A tyrosine on a loop of the target sits where two helices of the binder meet its surface, with a tryptophan and a histidine nearby and several acidic side chains spread across the site. The target is an aldehyde-activating protein from Hyphomicrobiales, and the sequence used here may represent just one domain of it.

Target sequence: MTGRVTGRCHCGEVQVSVISAPAEVTECHCSICRRYAPLWAYYQTGDVQLSGPTDIYRWGRQHIDFHRCHQCGCVMAWMPRGDYPECGINARMLDGFDLRAITLIVEEDSSV

The binder is a helical minibinder of 87 residues, which starts from this sequence: YQAYYDALDRMTPDERIDFVLEHVRAAAQSPLRRRRARRAIFAYHFTVGLDELERLNERYDGQAGTYAPEGRALMDALVKPLLRARQ

The predicted pose of the binder on its target:
């Protein structure tokens, strides 16, 4: 599959594949994300594959599973509970492009 | 996310639909507004049932040509699939 981008956690036990390189990433500043420090790229859930052993963290209304590598702790993705069609992949885990060259969206409204 | 849920819980169905569609219209104003629209749709989905989601989509479809590409892309990516999956 040309165009697909892959990545992994630091230790390599968790792998991720996405349909294409992200055009932009979001720096979320909610309480959880300011501590995890991810750069979210959003995809349709059918356009990503996440494999390998992860631990899940849930908070608040528990509509989101945050997946992190079981061994090294890298935050890989958030996945919605239920049938919501979009998820987030931590672009820091993706390889094959210069993340610093990707458009950065900073989410400044912490009230949400 | 908490502020969106709290606000939506206090609204009538028509008010929630207006709230979401106003965010979808604003998505063209900036990447931040586009991100806020994503959050509004997410919170709305987990607040309402299928009947109200269908009403949102029907109102959107009746005026879809008035939305910018950014807003139309959000509806196509986030709302339309939910309706197809639940048929």
């Amino acid at each position: 599959m040309t165009g697909r981008v892959t990545g992994r956690c630091h230790c390599g036990e968790v792998q991720v594949s996405v349909i294409s390189a992200p055009a932009e990433v979001t720096e979320c500043h909610c309480s959880i994300c300011r501590r995890y420090a991810p750069l979210w790229a959003y995809y349709q859930t059918g356009d990503v594959q996440l494999s390998g052993p992860t631990d899940i963290y849930r908070w608040g209304r528990q509509h989101i599973d945050f997946h992190r590598c079981h061994q090294c702790g890298c935050v890989m993705a958030w996945m919605p509970r239920g049938d919501y069609p979009e998820c987030g992949i931590n672009a820091r885990m993706l390889d094959g492009f210069d993340l610093r060259a990707i458009t950065l969206i900073v989410e400044e409204d912490s009230s949400v | 996310y908490q502020a969106y849920y709290d606000a939506l819980d206090r609204m009538t169905p028509d008010e929630r639909i207006d709230f979401v569609l106003e965010h979808v219209r604003a998505a063209a104003q900036s990447p931040l507004r586009r991100r806020r629209a994503r959050r509004a749709i997410f919170a709305y989905h987990f607040t309402v049932g299928l009947d109200e989601l269908e009403r949102l989509n029907e109102r959107y479809d009746g005026q879809a040509g008035t939305y910018a590409p950014e807003g139309r892309a959000l509806m196509d990516a986030l709302v339309k699939p939910l309706l197809r999956a639940r048929q």

Every structure and every effect on binding described here is computed rather than measured.

That loop tyrosine is target Tyr84. In the starting model, helix 3 of the binder lays Phe42, His45 and Phe46 against it, while the arginines at positions 34, 35, 38 and 39 pair with target glutamates. Helix 5 covers the target stretch from Asp83 to Glu86, and helix 1 reaches target Arg61, His63 and Val112. The variants form a ranked series. In each round, replacements are made in the binder that is the running best, and the result is compared with it.

Round 1 makes p.Leu82Ala in helix 5, and the variant is predicted to bind better. The leucine rests against target Asp83, Tyr84 and Pro85, whereas the alanine only grazes Asp83 and Pro85. Meanwhile, binder His45 gains packing against target Asp83. A smaller side chain may let this target loop settle closer to helix 3, so that giving up contact at one position improves the fit at another. Ala82 is carried forward.

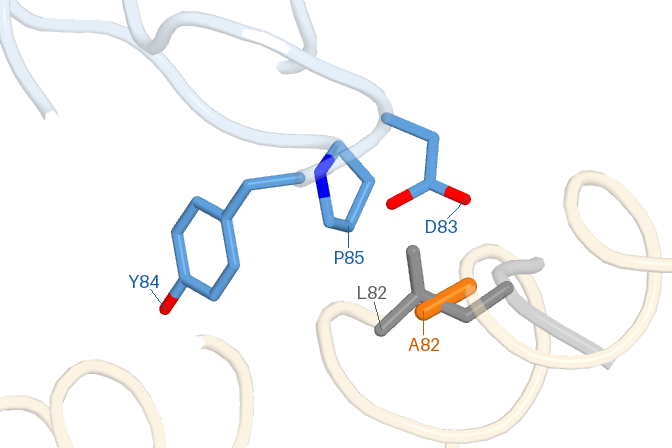
The replacement p.Leu82Ala is shown with the old side chain in gray, the new one in orange, and target Asp83, Tyr84 and Pro85 in blue. Throughout, dashed lines are the polar contacts of just the one model drawn; the text counts only contacts that most of the models share.

Round 2 tries p.Tyr5Ala/p.Pro81Asn, and predicted affinity is lower. Binder Tyr5 lies against target Arg61 and His63, and alanine keeps only the Arg61 contact. Binder Asn81 still meets target Pro85 and adds a hydrogen bond to target Gln44. Elsewhere, binder Tyr1 picks up target Arg61 and His63, and binder Ala82 closes on Pro85. These gains apparently fail to repay the loss of the aromatic ring, the rigid proline, or both. The running best is unchanged.

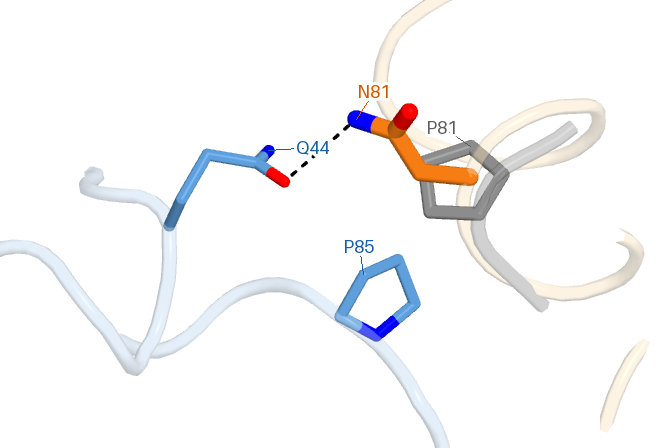
Here p.Pro81Asn appears beside target Gln44 and Pro85.

In round 3, p.Phe46Tyr is computed to be favorable. Both rings lie against target His63 and Tyr84, but the tyrosine hydroxyl also forms a hydrogen bond to the backbone of target Arg81. This is the likely source of the gain: a ring already held in place can present a polar group with little further loss of freedom. Tyr46 joins Ala82 in the running best.

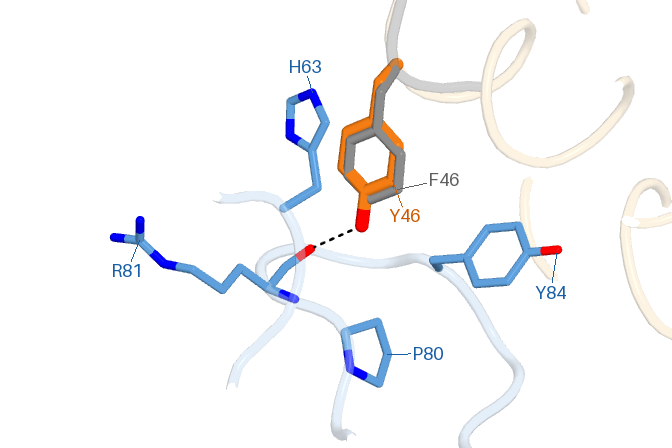
Target His63, Pro80, Arg81 and Tyr84 surround p.Phe46Tyr.

Round 4 combines p.Arg35Lys/p.Tyr46Ser, a pair expected to hurt greatly. Like the arginine, binder Lys35 touches target Thr26 and forms a salt bridge with target Glu107. It trades packing on Glu107 for packing and a hydrogen bond with target Tyr42, and binder Arg39 now leans on Glu107. Binder Ser46 keeps target His63 but loses Tyr84 and the Arg81 backbone. The contacts cast more suspicion on the short serine, although a double replacement cannot settle the matter. Neither is kept.

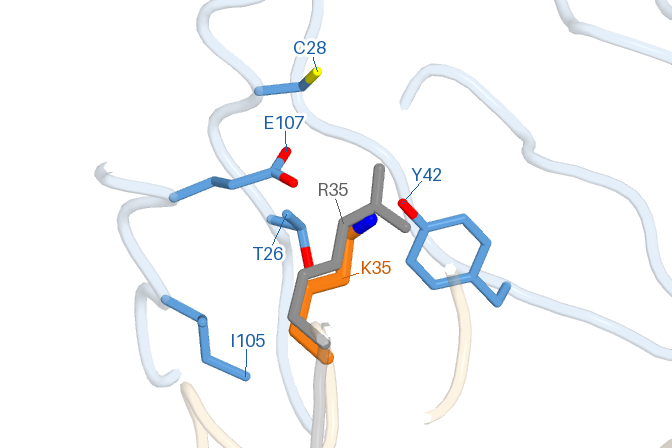
The view of p.Arg35Lys includes target Thr26, Tyr42 and Glu107.

With p.Asp9Ala/p.Tyr46Gln in round 5, predicted affinity is much lower. In the running best, binder Asp9 only brushes target Arg61, while binder Tyr46 supplies ring packing and its backbone hydrogen bond. The variant cannot be placed reliably on the target, so there are no new contacts to read. A flexible glutamine may be a poor substitute for the ring, but the lost aspartate could also contribute.

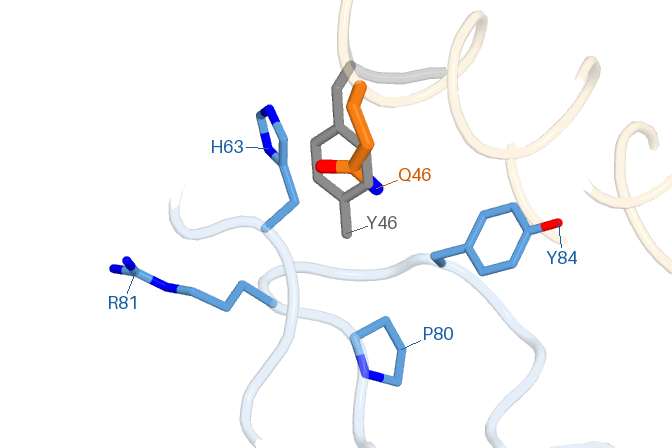
The site of p.Tyr46Gln is drawn with target His63, Arg81 and Tyr84.

Round 6 introduces p.Arg38Tyr, which is predicted to be very harmful. Binder Arg38 lies along target Tyr42 and forms a salt bridge with target Glu86. The tyrosine touches Glu86, but both the charge pairing and the Tyr42 contact are gone. Arginine offers a long stem for packing and a positive tip for a carboxylate, and this part of the site seems to use both.

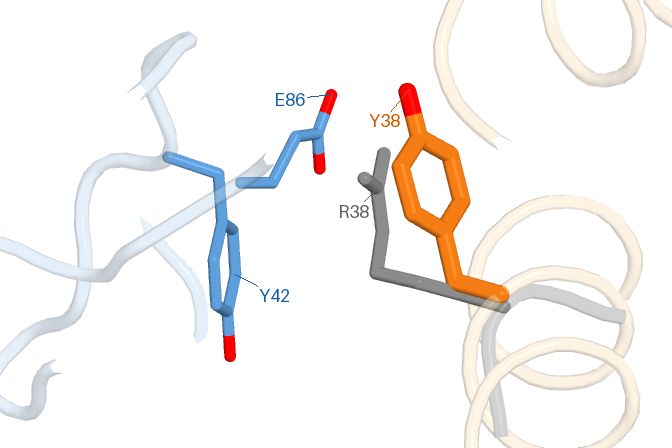
Target Tyr42 and Glu86 are shown next to p.Arg38Tyr.

Round 7 turns to helix 5 with p.Leu78Ser, and the design is predicted to bind far worse. The leucine fits against target Tyr84 and Glu86. Serine retains only Tyr84, and further along the helix binder Ala85 loses its contact with target Asp83. A small polar side chain probably leaves this space underfilled and loosens the seating of the helix on the loop.

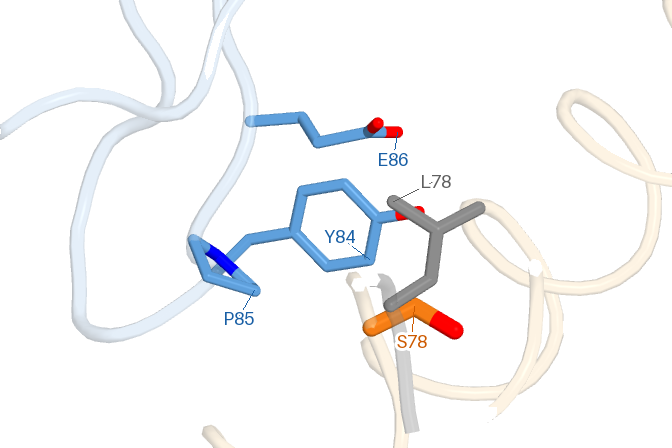
This close-up shows p.Leu78Ser with target Tyr84, Pro85 and Glu86.

The replacement in round 8, p.Leu32His, is expected to hurt. In the model of the running best, binder Leu32, near the start of helix 3, rests on target Glu108, and histidine does the same. The contacts do not explain the difference. Leucine stays.

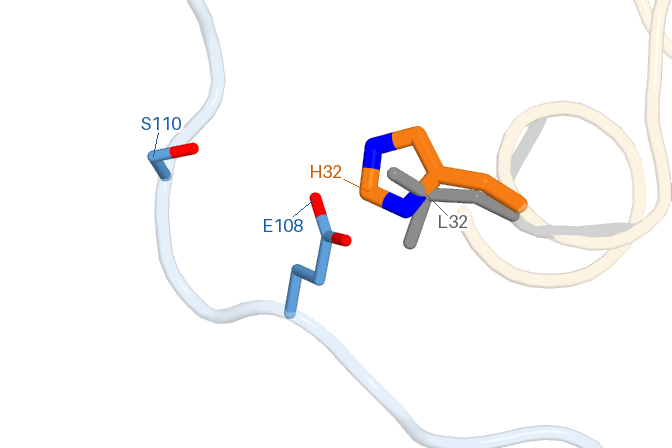
Target Glu108 and Ser110 accompany p.Leu32His.

Round 9 places p.Gln2Tyr in helix 1 and is computed to be strongly unfavorable. Binder Gln2 makes only glancing contact with target Arg61, and the variant yields no trustworthy arrangement of the complex. So faint a contact does not account for so large an effect. A position at the margin of a modelled interface is evidently not always free to vary.

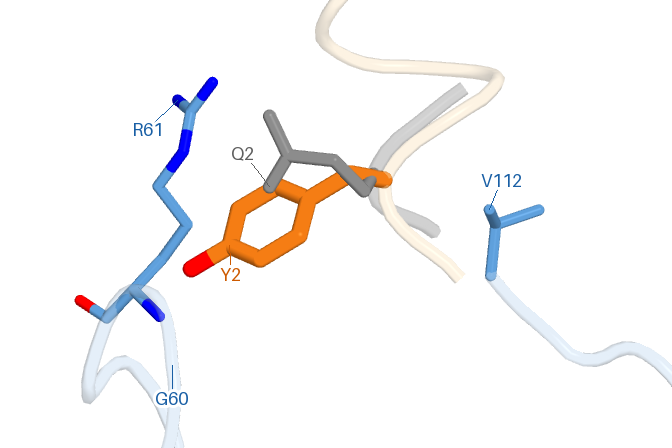
The p.Gln2Tyr variant is laid onto the earlier design's pose, near target Gly60, Arg61 and Val112.

In round 10, p.Arg38Ile gives a much lower predicted affinity. Isoleucine is short, branched and uncharged, so it cannot reproduce the arginine's salt bridge to target Glu86 and may not reach target Tyr42. How this variant would sit is uncertain. Taken with round 6, the result suggests that neither aromatic nor aliphatic bulk substitutes for a long, positive side chain here.

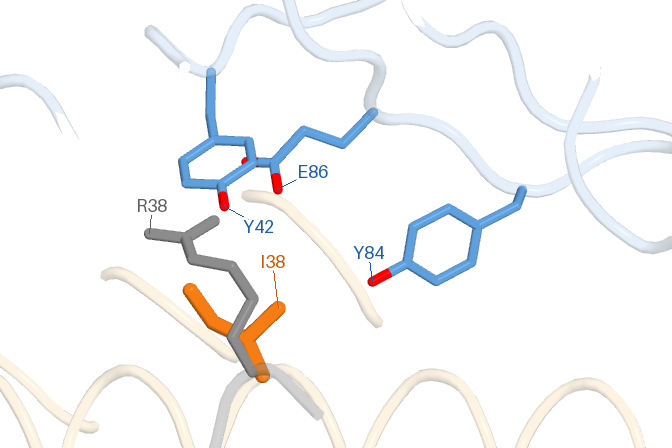
Superimposed on the earlier design's pose, p.Arg38Ile is seen with target Tyr42, Tyr84 and Glu86.

Round 11 pairs p.Tyr46Leu/p.Pro81Ser, and the variant is predicted to bind much worse. No dependable binding geometry emerges, so only the old contacts can guide us. Leucine lacks the flat ring that meets target His63 and Tyr84, as well as the hydroxyl that reaches target Arg81. Serine removes the proline ring that rests on target Pro85. Either loss could matter, and both replacements are dropped.

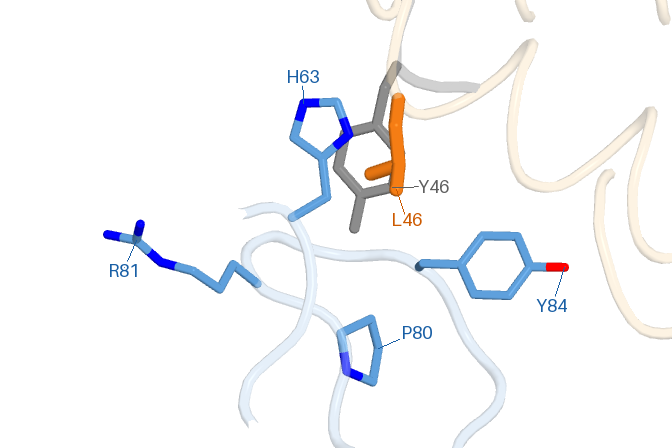
Here p.Tyr46Leu is displayed among target His63, Pro80, Arg81 and Tyr84.

Round 12 tests p.Tyr46Ala alone, and it is predicted to be highly harmful. Alanine still touches target His63, but the packing against target Tyr84 and the hydrogen bond to the Arg81 backbone disappear. Because nothing else is replaced, this round shows that cutting back the tyrosine is enough for a large predicted loss. It does not show that the accompanying replacements in rounds 4, 5 and 11 are harmless.

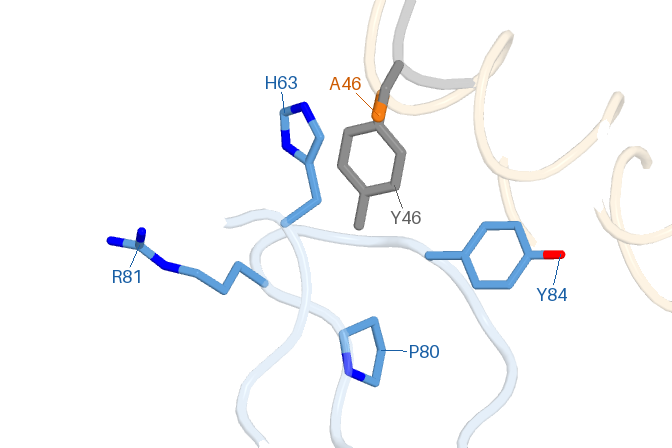
Target His63, Arg81 and Tyr84 frame p.Tyr46Ala.

In round 13, p.Leu78Asn is computed to be unfavorable. The asparagine forms hydrogen bonds to target Tyr84 and Glu86 and stays packed against Glu86, but gives up the leucine's packing on Tyr84. Binder Arg39 also gains packing with target Glu107. The penalty is smaller than for serine, perhaps because asparagine is nearer to leucine in size. An amide must shed water to enter an interface, which may be why its new bonds bring no net gain.

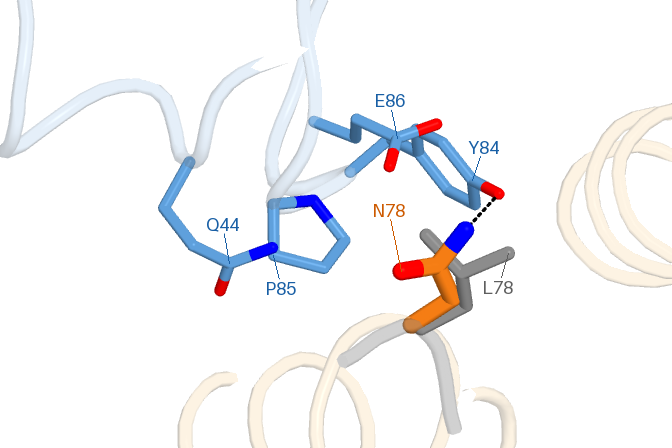
The replacement p.Leu78Asn is pictured with target Gln44, Tyr84, Pro85 and Glu86.

Round 14 stays at that position with p.Leu78Phe, and predicted affinity is far lower. Where leucine fits against target Tyr84 and Glu86, phenylalanine leaves the placement of the binder unresolved. Its larger, stiffer side chain may crowd the site. Since serine, asparagine and phenylalanine all rank below leucine, size and shape appear to matter along with hydrophobicity.

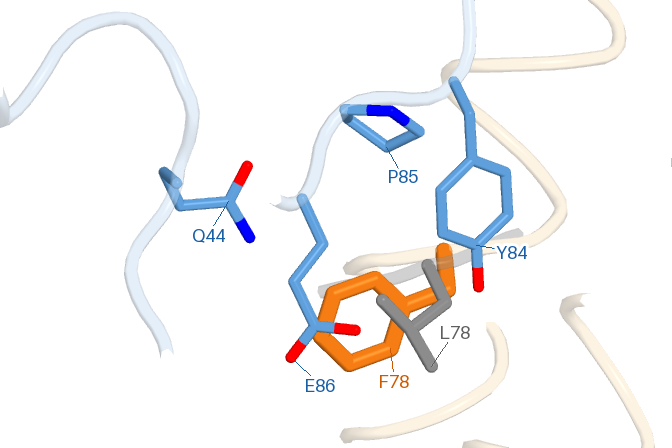
Target Gln44, Tyr84, Pro85 and Glu86 are drawn around p.Leu78Phe.

Round 15 makes p.Arg35Asn, which is expected to help. Binder Arg35 lies against target Thr26 and Glu107 and forms a salt bridge with the latter. Asparagine gives up the charge, keeps the packing on Glu107, and makes hydrogen bonds to Thr26 and Glu107. A compact amide may suit these strand residues better than a long side chain that is costly to immobilize, especially with binder Arg39 already paired to the same glutamate. Asn35 is carried forward alongside Tyr46 and Ala82.

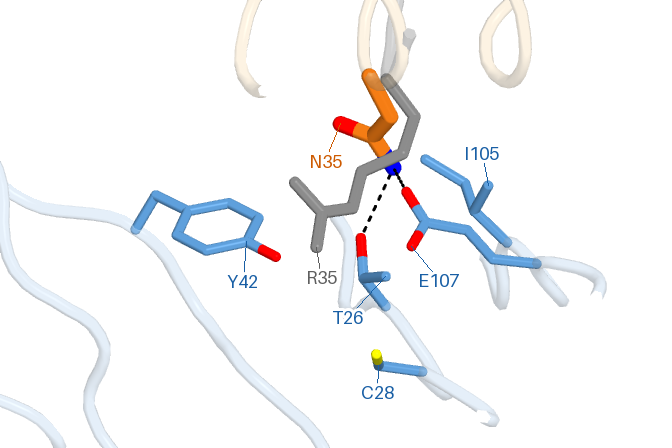
This view places p.Arg35Asn beside target Thr26, Tyr42, Ile105 and Glu107.

Round 16 brings p.Tyr1Met/p.Arg39His, and predicted affinity is higher. Binder Tyr1 only skims target Ile64 and Ser110, and methionine has no lasting contact there. Binder Arg39 has a hydrogen bond to target Tyr42 and a salt bridge to target Glu107, whereas His39 sits against Glu107 and hydrogen bonds to it. Position 39 is more closely involved in the interface, but neither replacement is tested alone, so the credit belongs to the pair. Both enter the running best.

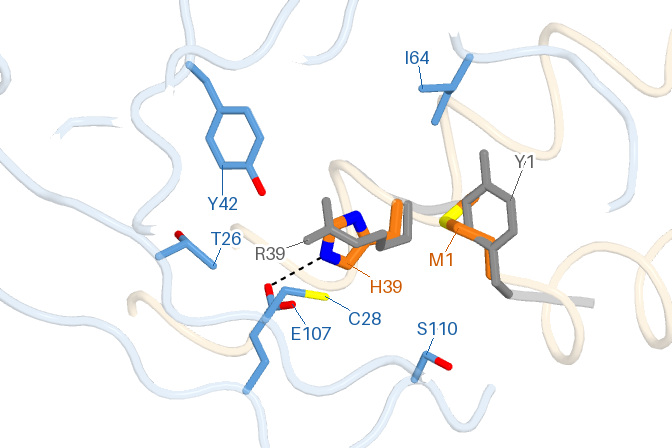
The replacements p.Arg39His and p.Tyr1Met are shown with target Tyr42, Ile64, Glu107 and Ser110.

In round 17, p.Tyr4His/p.Arg38Tyr is expected to hurt severely. Histidine at binder position 4 loses the tyrosine's hold on target Val112, and binder Phe19 also leaves that valine. Binder Tyr38 keeps the packing on target Tyr42 and Glu86, with a hydrogen bond to Glu86 in place of the salt bridge. Binder Asn35 gains contact with target Ile105 but loses its bond to Glu107, while binder His45 gains a bond to the backbone of target Tyr84. The result agrees with round 6 and suggests that a neutral hydrogen bond cannot stand in for this charge pair, though the helix 1 losses may add to the cost.

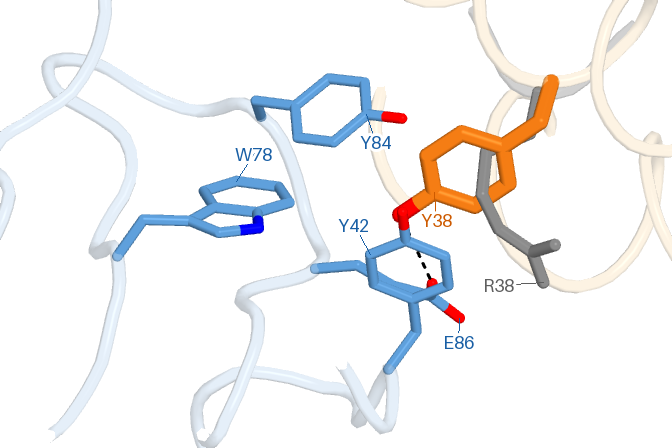
Target Tyr42, Trp78, Tyr84 and Glu86 appear with p.Arg38Tyr.

Round 18 tries p.Tyr46Arg, and the variant is predicted to bind worse. Arginine preserves the contact with target His63 and the hydrogen bond to the Arg81 backbone, but loses target Tyr84. Binder Tyr4 and Phe19 also part from target Val112, and binder His45 loses its hydrogen bond to target Asp83. The drop is milder than that for alanine, although the running best has changed in between. One reading is that the backbone bond supplies part of the tyrosine's value and the ring supplies more. Tyr46 is retained.

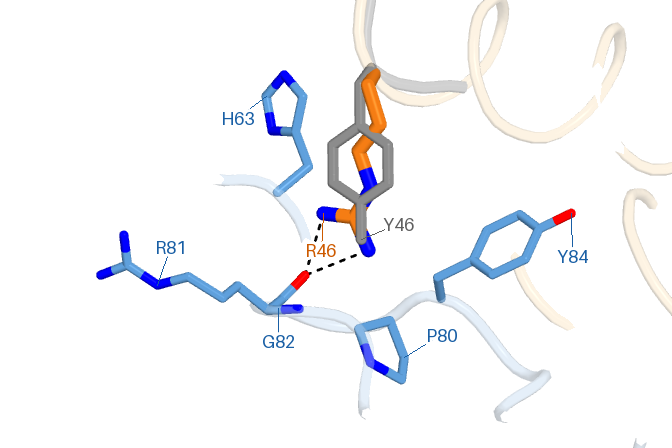
The close-up of p.Tyr46Arg includes target His63, Arg81, Gly82 and Tyr84.

The overall best is the design from round 16, which carries p.Tyr1Met/p.Arg35Asn/p.Arg39His/p.Phe46Tyr/p.Leu82Ala. It is predicted to bind far better than the starting design, and its interface is modelled with confidence.

Final sequence: MQAYYDALDRMTPDERIDFVLEHVRAAAQSPLRRNRARHAIFAYHYTVGLDELERLNERYDGQAGTYAPEGRALMDALVKPALRARQ

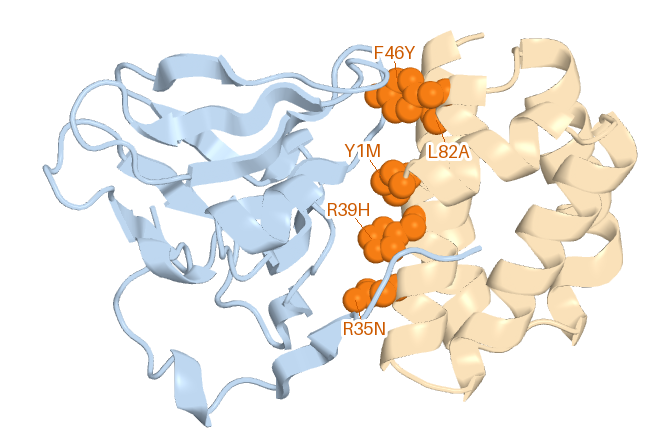
The whole final complex has the target in pale blue, the binder in pale orange, and the side chains that differ from the start as orange spheres.

Against this target, the predictions favor an interface carried by binder positions 38, 46 and 78. Position 38 does best as arginine, pairing its charge with target Glu86. Position 46 does best as tyrosine, with its ring against target His63 and Tyr84 and its hydroxyl at the Arg81 backbone. Position 78 prefers leucine, a medium-sized aliphatic side chain, beside target Tyr84 and Glu86. Binder Phe42, which meets target His63, Ile64, Trp78 and Tyr84, also looks central, as does binder His45 at target Asp83, but neither is varied.

Around that core, the predictions favor a small alanine at binder position 82 and a compact hydrogen-bonding asparagine at 35, facing target Thr26 and Glu107. Histidine at 39 is supported only in company with methionine at 1. They also favor leaving binder Gln2 and Leu32 in place and, less certainly, keeping binder Tyr4, Tyr5 and Pro81, which are replaced only in pairs. The choices they weigh against most clearly are an uncharged side chain at 38, a small or nonaromatic one at 46, and a polar or bulky aromatic one at 78.